Sequence edits in a minibinder against a DUF4145 domain-containing protein

The target was a DUF4145 domain-containing protein from Pseudomonadota.

Target sequence: MRQSDLVAHTDALFRAIGVTVVRFQQIEQWLAEELALLLRMREKEDQYLVSAAMSFKQKVDLFVDLFPKRGAQPPKLSEVNVRVVRNALEKAEEFRNRVVHSFYAVECGEVTRWVRMKGSLKGRAGFSLNSAETNIEIFEKCNAALQVIREWRFKETQEIQAAADEIAKHMRDGTI

Starting binder sequence: SEEDRRGKRAVYYIVQILKVLLKYNGRVEGILELLQEYLKKFPEDKQLKKVIKKLEKFLKTGKEKDKQEAIKEAEKYLQ

Modelled complex:
Amino acid sequence: MRQSDLVAHTDALFRAIGVTVVRFQQIEQWLAEELALLLRMREKEDQYLVSAAMSFKQKVDLFVDLFPKRGAQPPKLSEVNVRVVRNALEKAEEFRNRVVHSFYAVECGEVTRWVRMKGSLKGRAGFSLNSAETNIEIFEKCNAALQVIREWRFKETQEIQAAADEIAKHMRDGTI
Amino acid sequence: SEEDRRGKRAVYYIVQILKVLLKYNGRVEGILELLQEYLKKFPEDKQLKKVIKKLEKFLKTGKEKDKQEAIKEAEKYLQ
Repeated sequence: MRQSDLVAHTDALFRAIGVTVVRFQQIEQWLAEELALLLRMREKEDQYLVSAAMSFKQKVDLFVDLFPKRGAQPPKLSEVNVRVVRNALEKAEEFRNRVVHSFYAVECGEVTRWVRMKGSLKGRAGFSLNSAETNIEIFEKCNAALQVIREWRFKETQEIQAAADEIAKHMRDGTI
Repeated sequence: SEEDRRGKRAVYYIVQILKVLLKYNGRVEGILELLQEYLKKFPEDKQLKKVIKKLEKFLKTGKEKDKQEAIKEAEKYLQ
């Protein structure tokens, strides 16, 4: 990779990480807003108290419990499938957690490139350190999936499910 | 049942939210309505009935003493 290509790769990687963080924060914000409606809160500022009182997982659990009883269905879409939305929210959190807990480094060899490093204890020699080149295109596909999940009220169930599956596939394959 | 477990978990989280709202002067009328709906589903939950009773008293009187009693009852529920 030429030096100019490495600079472009660095910019794209750092942007992709930033997009992951920001889009997940937006998902957290819409979840808090949905809960405020389901709890019939009258003050905008009270939603911040909900976020302070509850973890993301607890907010998801409460959303799933309340939405079938009290939630307004989107007027132009099929009935909301809360199990599909739950899974999408869980995959979004898993993806964000993977991104922020990954170790990204520049690897110098025949080519200089950004890699994601991870250790392994499964080898016969004990600990090993493996690297995989970062794949910006796949990273961007996962970030696009976060956008779909953020906009869940404007998406059909199948679109939400496909977004969750995109993220899960790439986490399973190790490419993200 | 699985549905009952999810409902009881929901009540626990709602009382957790209630405690924070009371401590930081958030509005609790929607929480009261929701807890009353859950009490109809779980009428044997005597602790929940006590929380609702203290909360209703606070909303009627507006007194700090009654708010603190509602907070204490919510804390007992969360034990």

All structures here were modelled, so every effect on binding is a prediction rather than a measurement.

The first trial changed binder isoleucine 14 to leucine and tyrosine 24 to tryptophan. Ile14 had rested against target Leu62, and Tyr24 against target Leu49. Predicted affinity was about the same, and the starting design remained the baseline. Trp24 still lay on Leu49, whereas Leu14 left Leu62 and only grazed target Leu39. Both replacements kept the chemical character of the original, which may explain the tolerance.

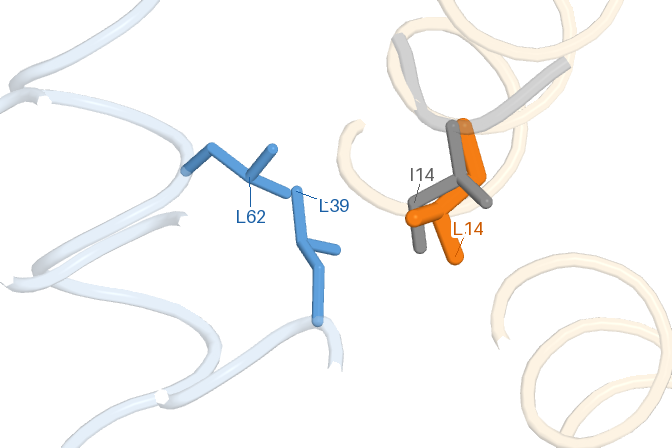
Isoleucine 14 to leucine beside target Leu39 and Leu62, with the old side chain gray, the new one orange and target residues blue. Here and below, any dashes link polar atoms that lie close in one sampled model; the discussion ignores those that don't recur across predictions.

Next came glycine 26 to glutamate and alanine 70 to valine. Gly26, in a binder loop, had brushed target Asp46 and Leu49, while Ala70 had no lasting target contact. The result was a large predicted loss, and both edits were dropped. Glu26 reached Leu49 but placed its negative charge near target Glu43 and Asp46, and binder Arg27 lost its salt bridge to Glu43. Repulsion seemed a likely cause, although losing a flexible glycine or adding the valine could also have mattered.

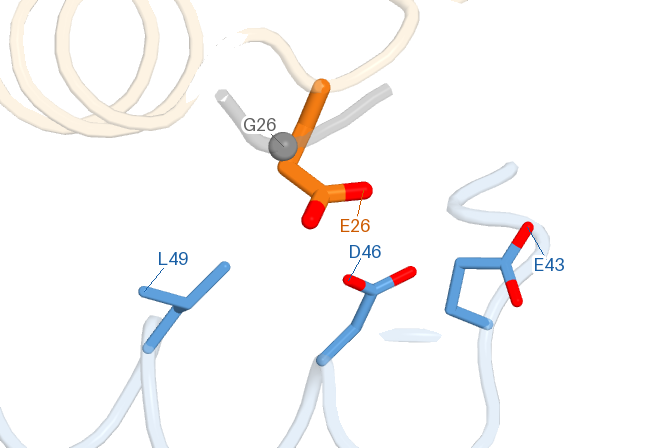
Glycine 26 to glutamate, with target Glu43, Asp46 and Leu49.

The third trial paired arginine 9 to isoleucine with asparagine 25 to threonine. Arg9 had formed a salt bridge with target Asp61 while sitting near the positive charge of target Arg86; Asn25 had no steady partner. Predicted affinity was higher, and this design became the baseline. Ile9 made no persistent contact in this model. Thr25 lay against target Glu45 and hydrogen-bonded to Asp46, and binder Arg27 gained salt bridges to both. Relief of repulsion near Arg86 or a better fit to the acidic patch could have contributed.

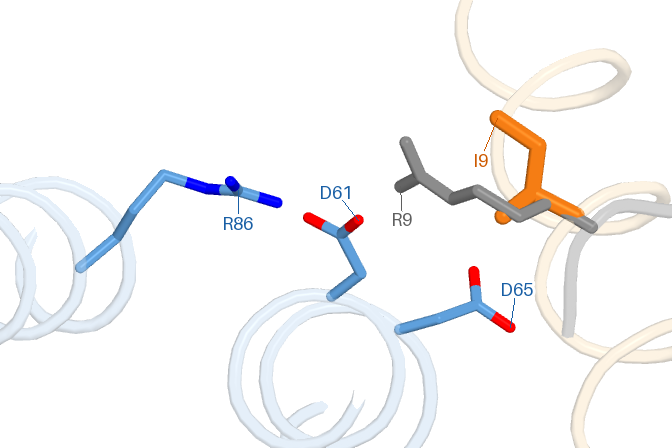
Arginine 9 to isoleucine, with target Asp61, Asp65 and Arg86.

On that baseline, tyrosine 12 went to lysine and lysine 41 to glutamine. Tyr12 had not engaged the target, and Lys41 had sat close to target Lys69. The pair gave a predicted gain and was carried forward. Lys12 also stayed off the target, and Gln41 only skimmed Lys69. Removing a positive charge beside another was a plausible explanation, though the edits were not separated.

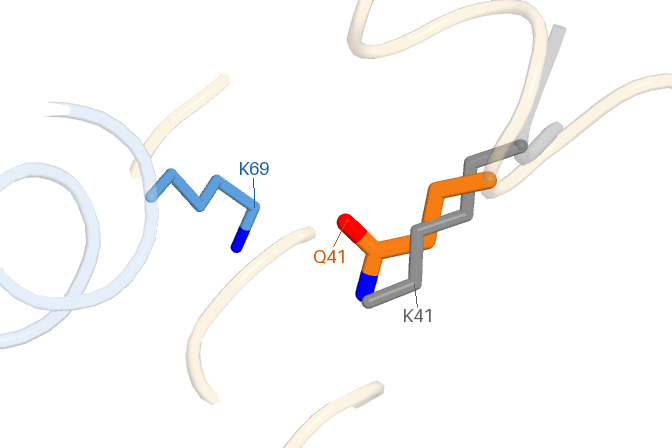
Lysine 41 to glutamine, with target Lys69.

The fifth trial changed isoleucine 14 to phenylalanine and glutamate 37 to tryptophan. Ile14 had touched target Leu62, and Glu37 had formed a salt bridge with target Arg70. Predicted affinity was much lower, so the baseline stood. Phe14 spread across target Leu39, Leu62 and Leu66, while Trp37 leaned on target Lys69 and the salt bridge was gone. The ring may have crowded the leucines, or the lost charge pair may have been costly; the contacts did not settle which.

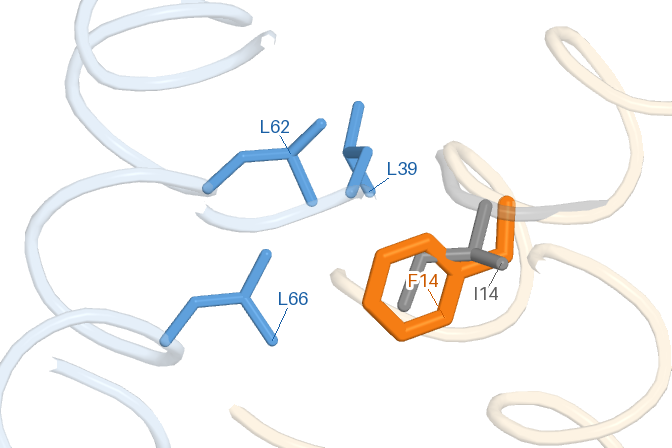
Isoleucine 14 to phenylalanine, with target Leu39, Leu62 and Leu66.

Glutamate 3 to aspartate was then combined with arginine 27 to tyrosine. Glu3 had scarcely reached target Asp65, whereas Arg27 had lain along target Glu43 and formed salt bridges with Glu45 and Asp46. The combination was expected to reduce affinity sharply and was discarded. Asp3 had no steady contact, Tyr27 shifted to target Arg42, and binder Thr25 lost its hydrogen bond to Asp46. A bulky, neutral ring probably served the acidic patch poorly.

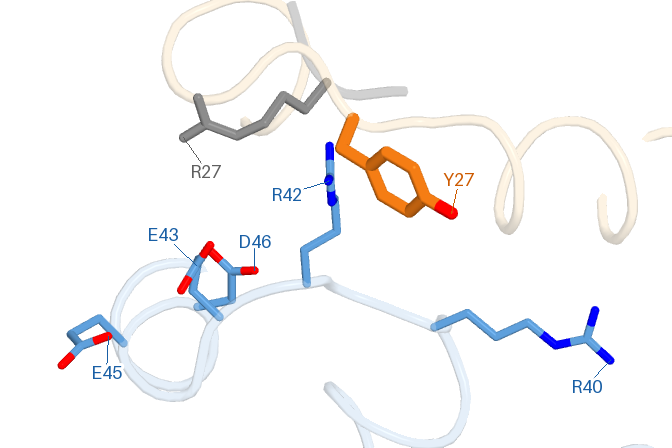
Arginine 27 to tyrosine, with target Arg40, Arg42, Glu43, Glu45 and Asp46.

The seventh trial changed lysine 12 to arginine and glutamate 75 to lysine, at binder positions without stable target contacts. Predicted affinity hardly moved, and the baseline was retained. Neither new side chain engaged the target, which probably accounted for the indifference.

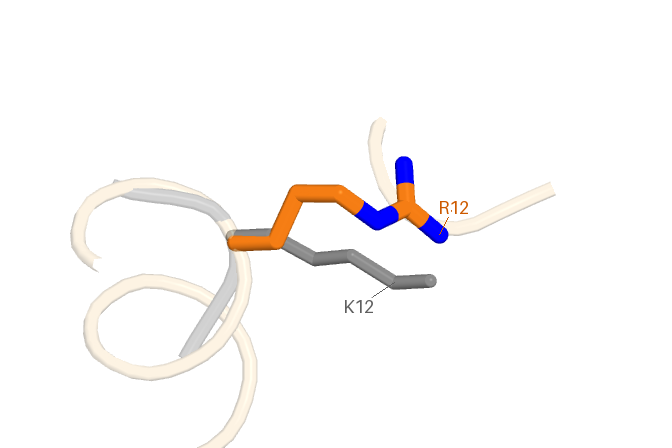
Lysine 12 to arginine, with no target residue near enough to draw.

Isoleucine 9 to arginine followed, together with threonine 25 to histidine. In the baseline model, Ile9 had rested on target Asp61, and Thr25 had touched target Glu45 and hydrogen-bonded to Asp46. This brought a predicted loss, and neither edit was kept. Arg9 recovered its salt bridge to Asp61 but again approached target Arg86. His25 found no partner, and binder Arg27 lost its bridge to Glu45. Either renewed repulsion or a looser hold on the acidic patch could have been responsible.

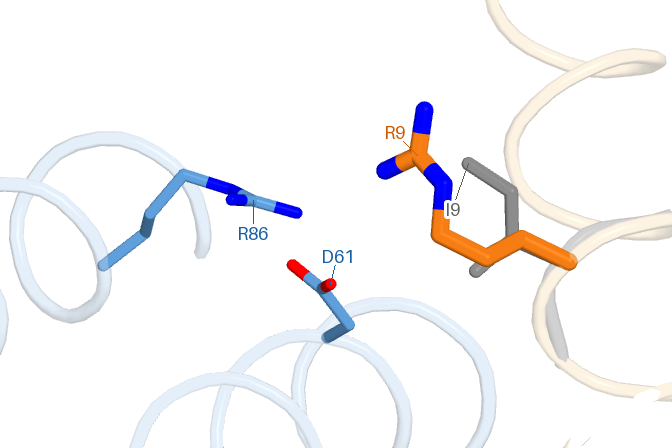
Isoleucine 9 to arginine, with target Asp61 and Arg86.

The ninth trial changed glycine 30 to asparagine and glutamate 37 to aspartate, both in the binder's second helix. Gly30 had made no steady contact, and Glu37 had paired with target Arg70. These edits were expected to enhance affinity, and they entered the baseline. Asn30 settled against target Arg40 and hydrogen-bonded to its backbone, while the shorter Asp37 hardly reached Arg70. The new amide contact may have outweighed the lost salt bridge.

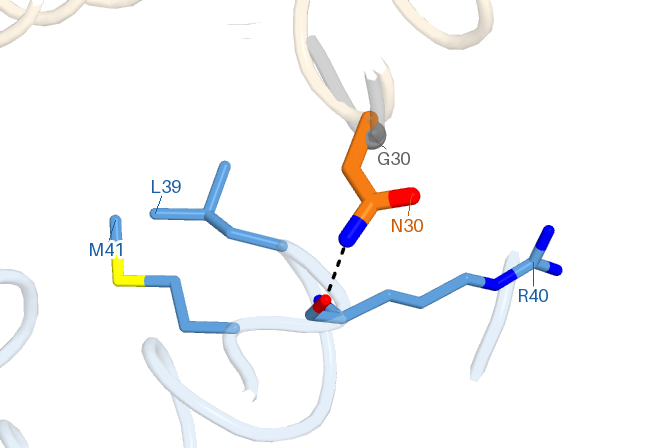
Glycine 30 to asparagine, with target Leu39, Arg40 and Met41.

Next were glutamate 3 to lysine and arginine 27 to histidine. Glu3 had grazed target Asp65, and Arg27 had spanned target Glu43, Glu45 and Asp46. Predicted affinity was essentially unchanged, and the baseline stayed. Lys3 only brushed target Asp65 and Glu79. His27 gave up the salt bridges but lay against Asp46 and hydrogen-bonded to it, which may have compensated in a way tyrosine had not.

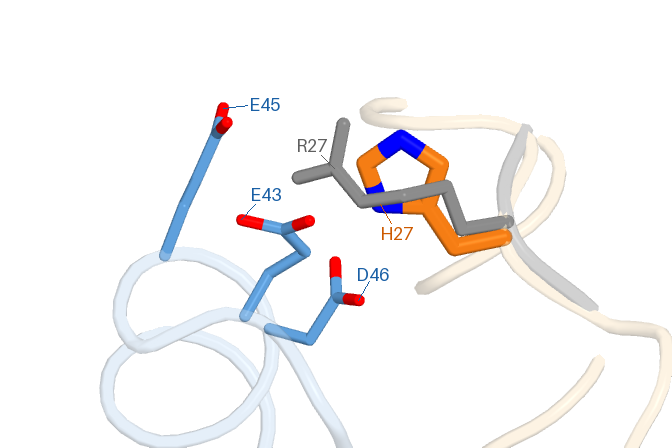
Arginine 27 to histidine, with target Glu43, Glu45 and Asp46.

The eleventh trial changed valine 20 to isoleucine and aspartate 37 to glutamate. Val20 had sat on target Ala53, with Asp37 just within reach of target Arg70. There was no appreciable predicted change, so neither edit was adopted. Ile20 moved onto target Leu49, and Glu37 restored the salt bridge to Arg70. That bridge apparently counted for little, which pointed indirectly to Asn30 as the source of the earlier predicted gain.

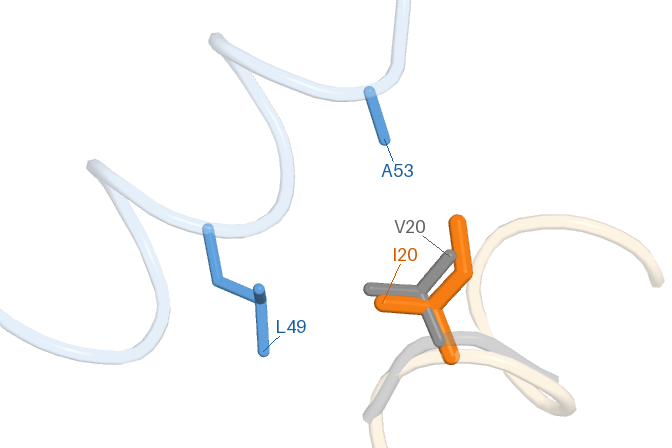
Valine 20 to isoleucine, with target Leu49 and Ala53.

Threonine 25 to asparagine was then tried with valine 51 to isoleucine. Thr25 had touched target Glu45, and Val51 had no regular target contact. Predicted affinity stayed level, leaving the baseline in place. Neither new residue engaged the target, and binder Arg27 traded its salt bridges for a backbone hydrogen bond to target Asp46. Threonine thus looked dispensable, hinting that position 9 had mattered more in the third trial.

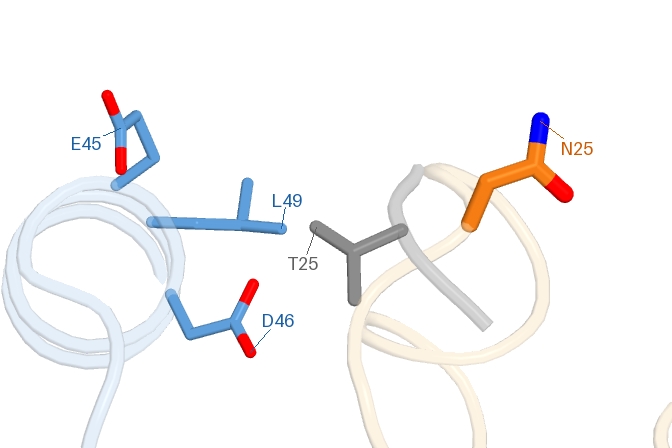
Threonine 25 to asparagine, with target Glu45, Asp46 and Leu49.

The thirteenth trial combined isoleucine 14 to tyrosine with arginine 27 to histidine. Ile14 had contacted target Leu62, and Arg27 the target's acidic patch. Predicted affinity was lower, and the pair was set aside. Tyr14 covered target Leu39, Leu62 and Leu66 and hydrogen-bonded to Asp65, which lost its salt bridge to binder Arg6. His27 again bonded to target Asp46. Since that histidine had been tolerated before, suspicion fell on the ring at position 14, which, like phenylalanine, may have been too bulky.

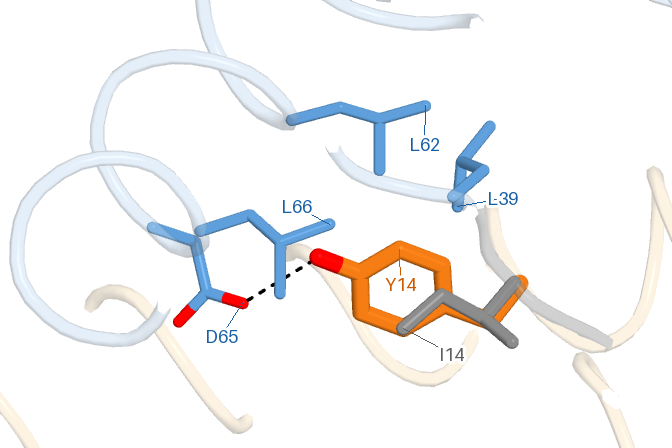
Isoleucine 14 to tyrosine, with target Leu39, Leu62, Asp65 and Leu66.

Tyrosine 13 to tryptophan came next, with arginine 27 to lysine. Tyr13 had lain across target Met54, Gln58 and Asp61, and Arg27 had bridged to target Glu45 and Asp46. Predicted affinity was comparable, and the baseline held. Trp13 left Met54 but kept Gln58 and Asp61, hydrogen-bonding to the latter, while Lys27 formed a salt bridge with target Glu43. Conserving a large aromatic and a positive charge appeared sufficient.

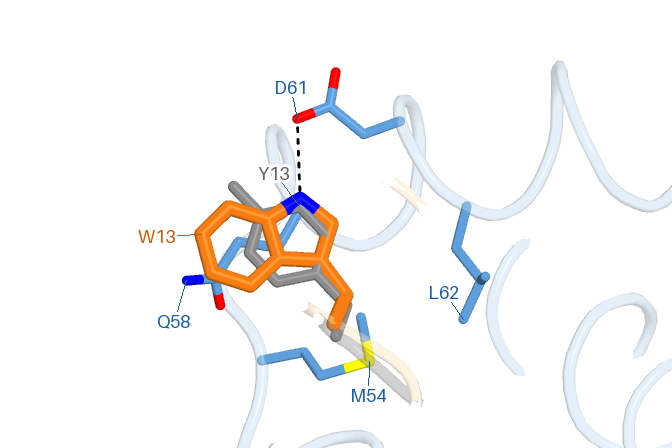
Tyrosine 13 to tryptophan, with target Met54, Gln58, Asp61 and Leu62.

The fifteenth trial changed tyrosine 13 to phenylalanine and leucine 21 to phenylalanine. Tyr13 had covered target Met54, Gln58 and Asp61, and Leu21 had met target Asp46 and Val50. A predicted loss followed, and both edits were dropped. Phe13 slipped off Met54. Phe21 additionally reached target Met41 and Leu49, but binder Ile17 lost Val50 and binder Thr25 lost target Glu45. The larger residue may have displaced its neighbours, though the missing hydroxyl at position 13 could also have contributed.

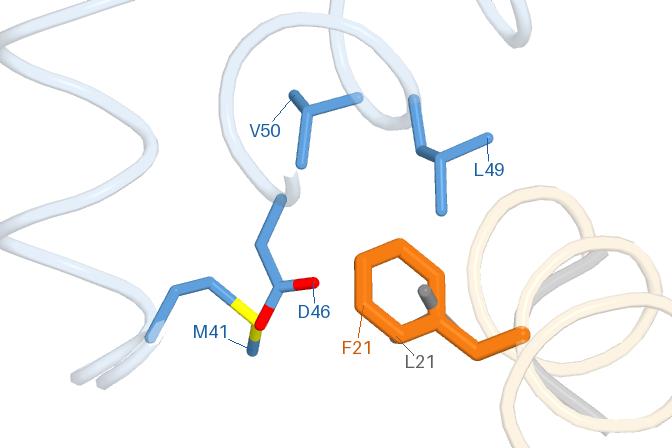
Leucine 21 to phenylalanine, with target Met41, Asp46, Leu49 and Val50.

Leucine 21 to phenylalanine was also paired with arginine 27 to glutamate. Leu21 had touched target Asp46 and Val50, beside the acidic patch held by binder Arg27. This variant was expected to reduce affinity and was not kept. Phe21 lay on target Met41, Asp46 and Leu49, binder Ile17 again lost Val50, and Glu27 made no steady contact. Crowding by the ring and an acid facing acids were both plausible causes.

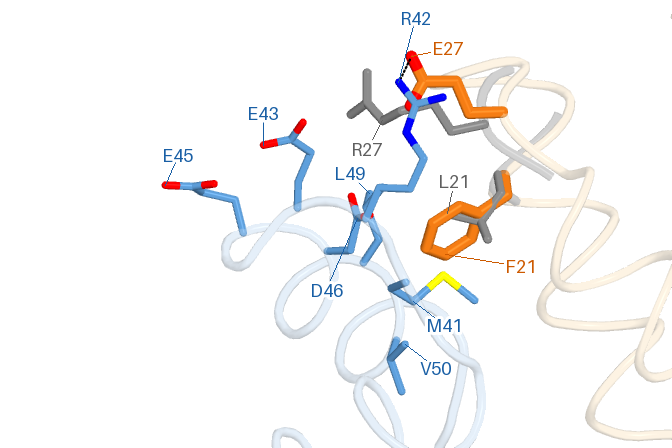
Leucine 21 to phenylalanine and arginine 27 to glutamate, with target Met41, Glu43, Glu45, Asp46, Leu49 and Val50.

The seventeenth trial changed tyrosine 13 to lysine and leucine 34 to aspartate. Tyr13 had rested on target Met54, Gln58 and Asp61, and Leu34 on target Leu66 and Arg70. Predicted affinity was far lower, and the baseline remained. Lys13 stretched along target Met54, Gln58 and Leu62, while Asp34 left Leu66 and formed salt bridges with target Arg40 and Arg70. Those charge pairs presumably could not repay the loss of aromatic and hydrophobic packing.

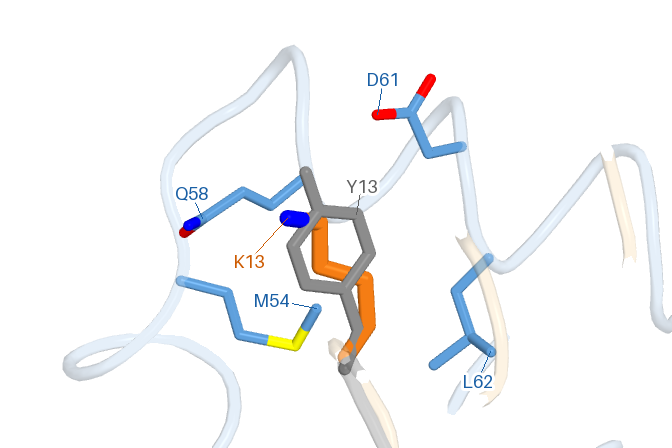
Tyrosine 13 to lysine, with target Met54, Gln58, Asp61 and Leu62.

Isoleucine 17 to glycine was then combined with leucine 34 to tyrosine. Ile17 had nestled against target Val50 and Met54, and Leu34 against target Leu66 and Arg70. The predicted loss was large, and the edits were discarded. Gly17 scarcely reached Val50, Tyr34 kept only Leu66, and binder Tyr13 lost Met54. Glycine probably left a cavity and weakened the first helix, although the tyrosine may have shared the blame.

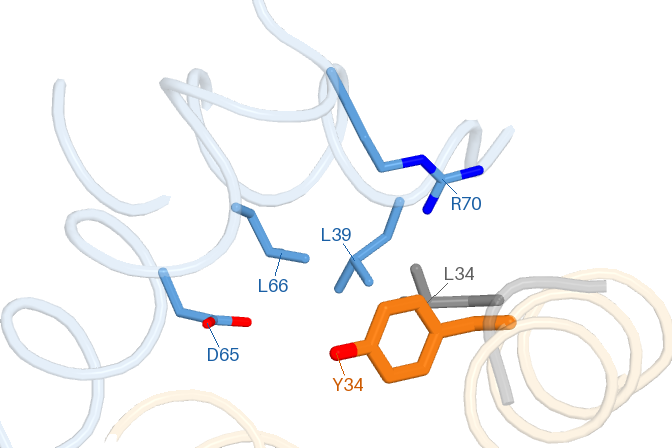
Leucine 34 to tyrosine, with target Leu39, Asp65, Leu66 and Arg70.

The best design overall was the one from the ninth trial, carrying Ile9, Lys12, Thr25, Asn30, Asp37 and Gln41. Its predicted affinity was much higher than that of the start, and its interface was modelled with confidence.

Final binder sequence: SEEDRRGKIAVKYIVQILKVLLKYTGRVENILELLQDYLKQFPEDKQLKKVIKKLEKFLKTGKEKDKQEAIKEAEKYLQ

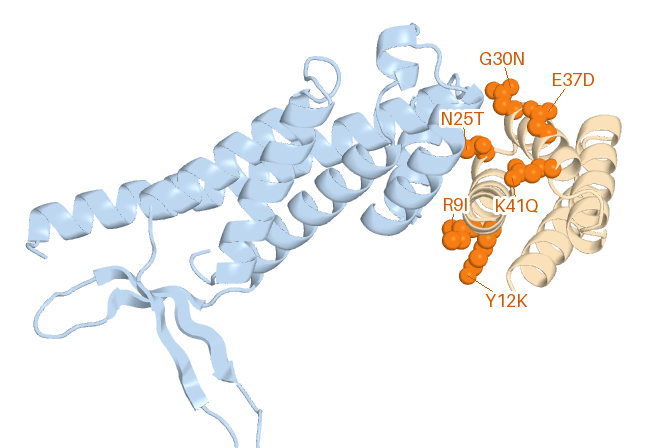
The whole final complex, with the target pale blue, the binder pale orange and side chains that differ from the start as orange spheres.

The predictions favored a binder with medium-sized aliphatic side chains at the center of the interface: Ile14 on target Leu62, Ile17 on target Val50 and Met54, Leu21 on Val50, and Leu34 on target Leu66. Beside them, binder position 13 suited tyrosine or tryptophan over target Gln58 and Asp61. At the rim, the target's acidic Glu43, Glu45 and Asp46 accepted arginine, lysine or a hydrogen-bonding histidine at binder position 27. The best design also placed Asn30 against the backbone of target Arg40, and uncharged residues at positions 9 and 41, near target Arg86 and Lys69. Binder Arg6 and Tyr38 engaged target Asp65, and binder Glu33 paired with Arg40, though these were never edited.

Because edits came in pairs, these preferences were inferences. The predictions disfavored designs with aromatic rings at binder positions 14 or 21, glycine at 17, lysine at 13, aspartate or tyrosine at 34, tyrosine at 27, or glutamate at 26 or 27 facing the acidic patch. Snug packing and the absence of nearby like charges appeared to matter more than extra bulk or added salt bridges.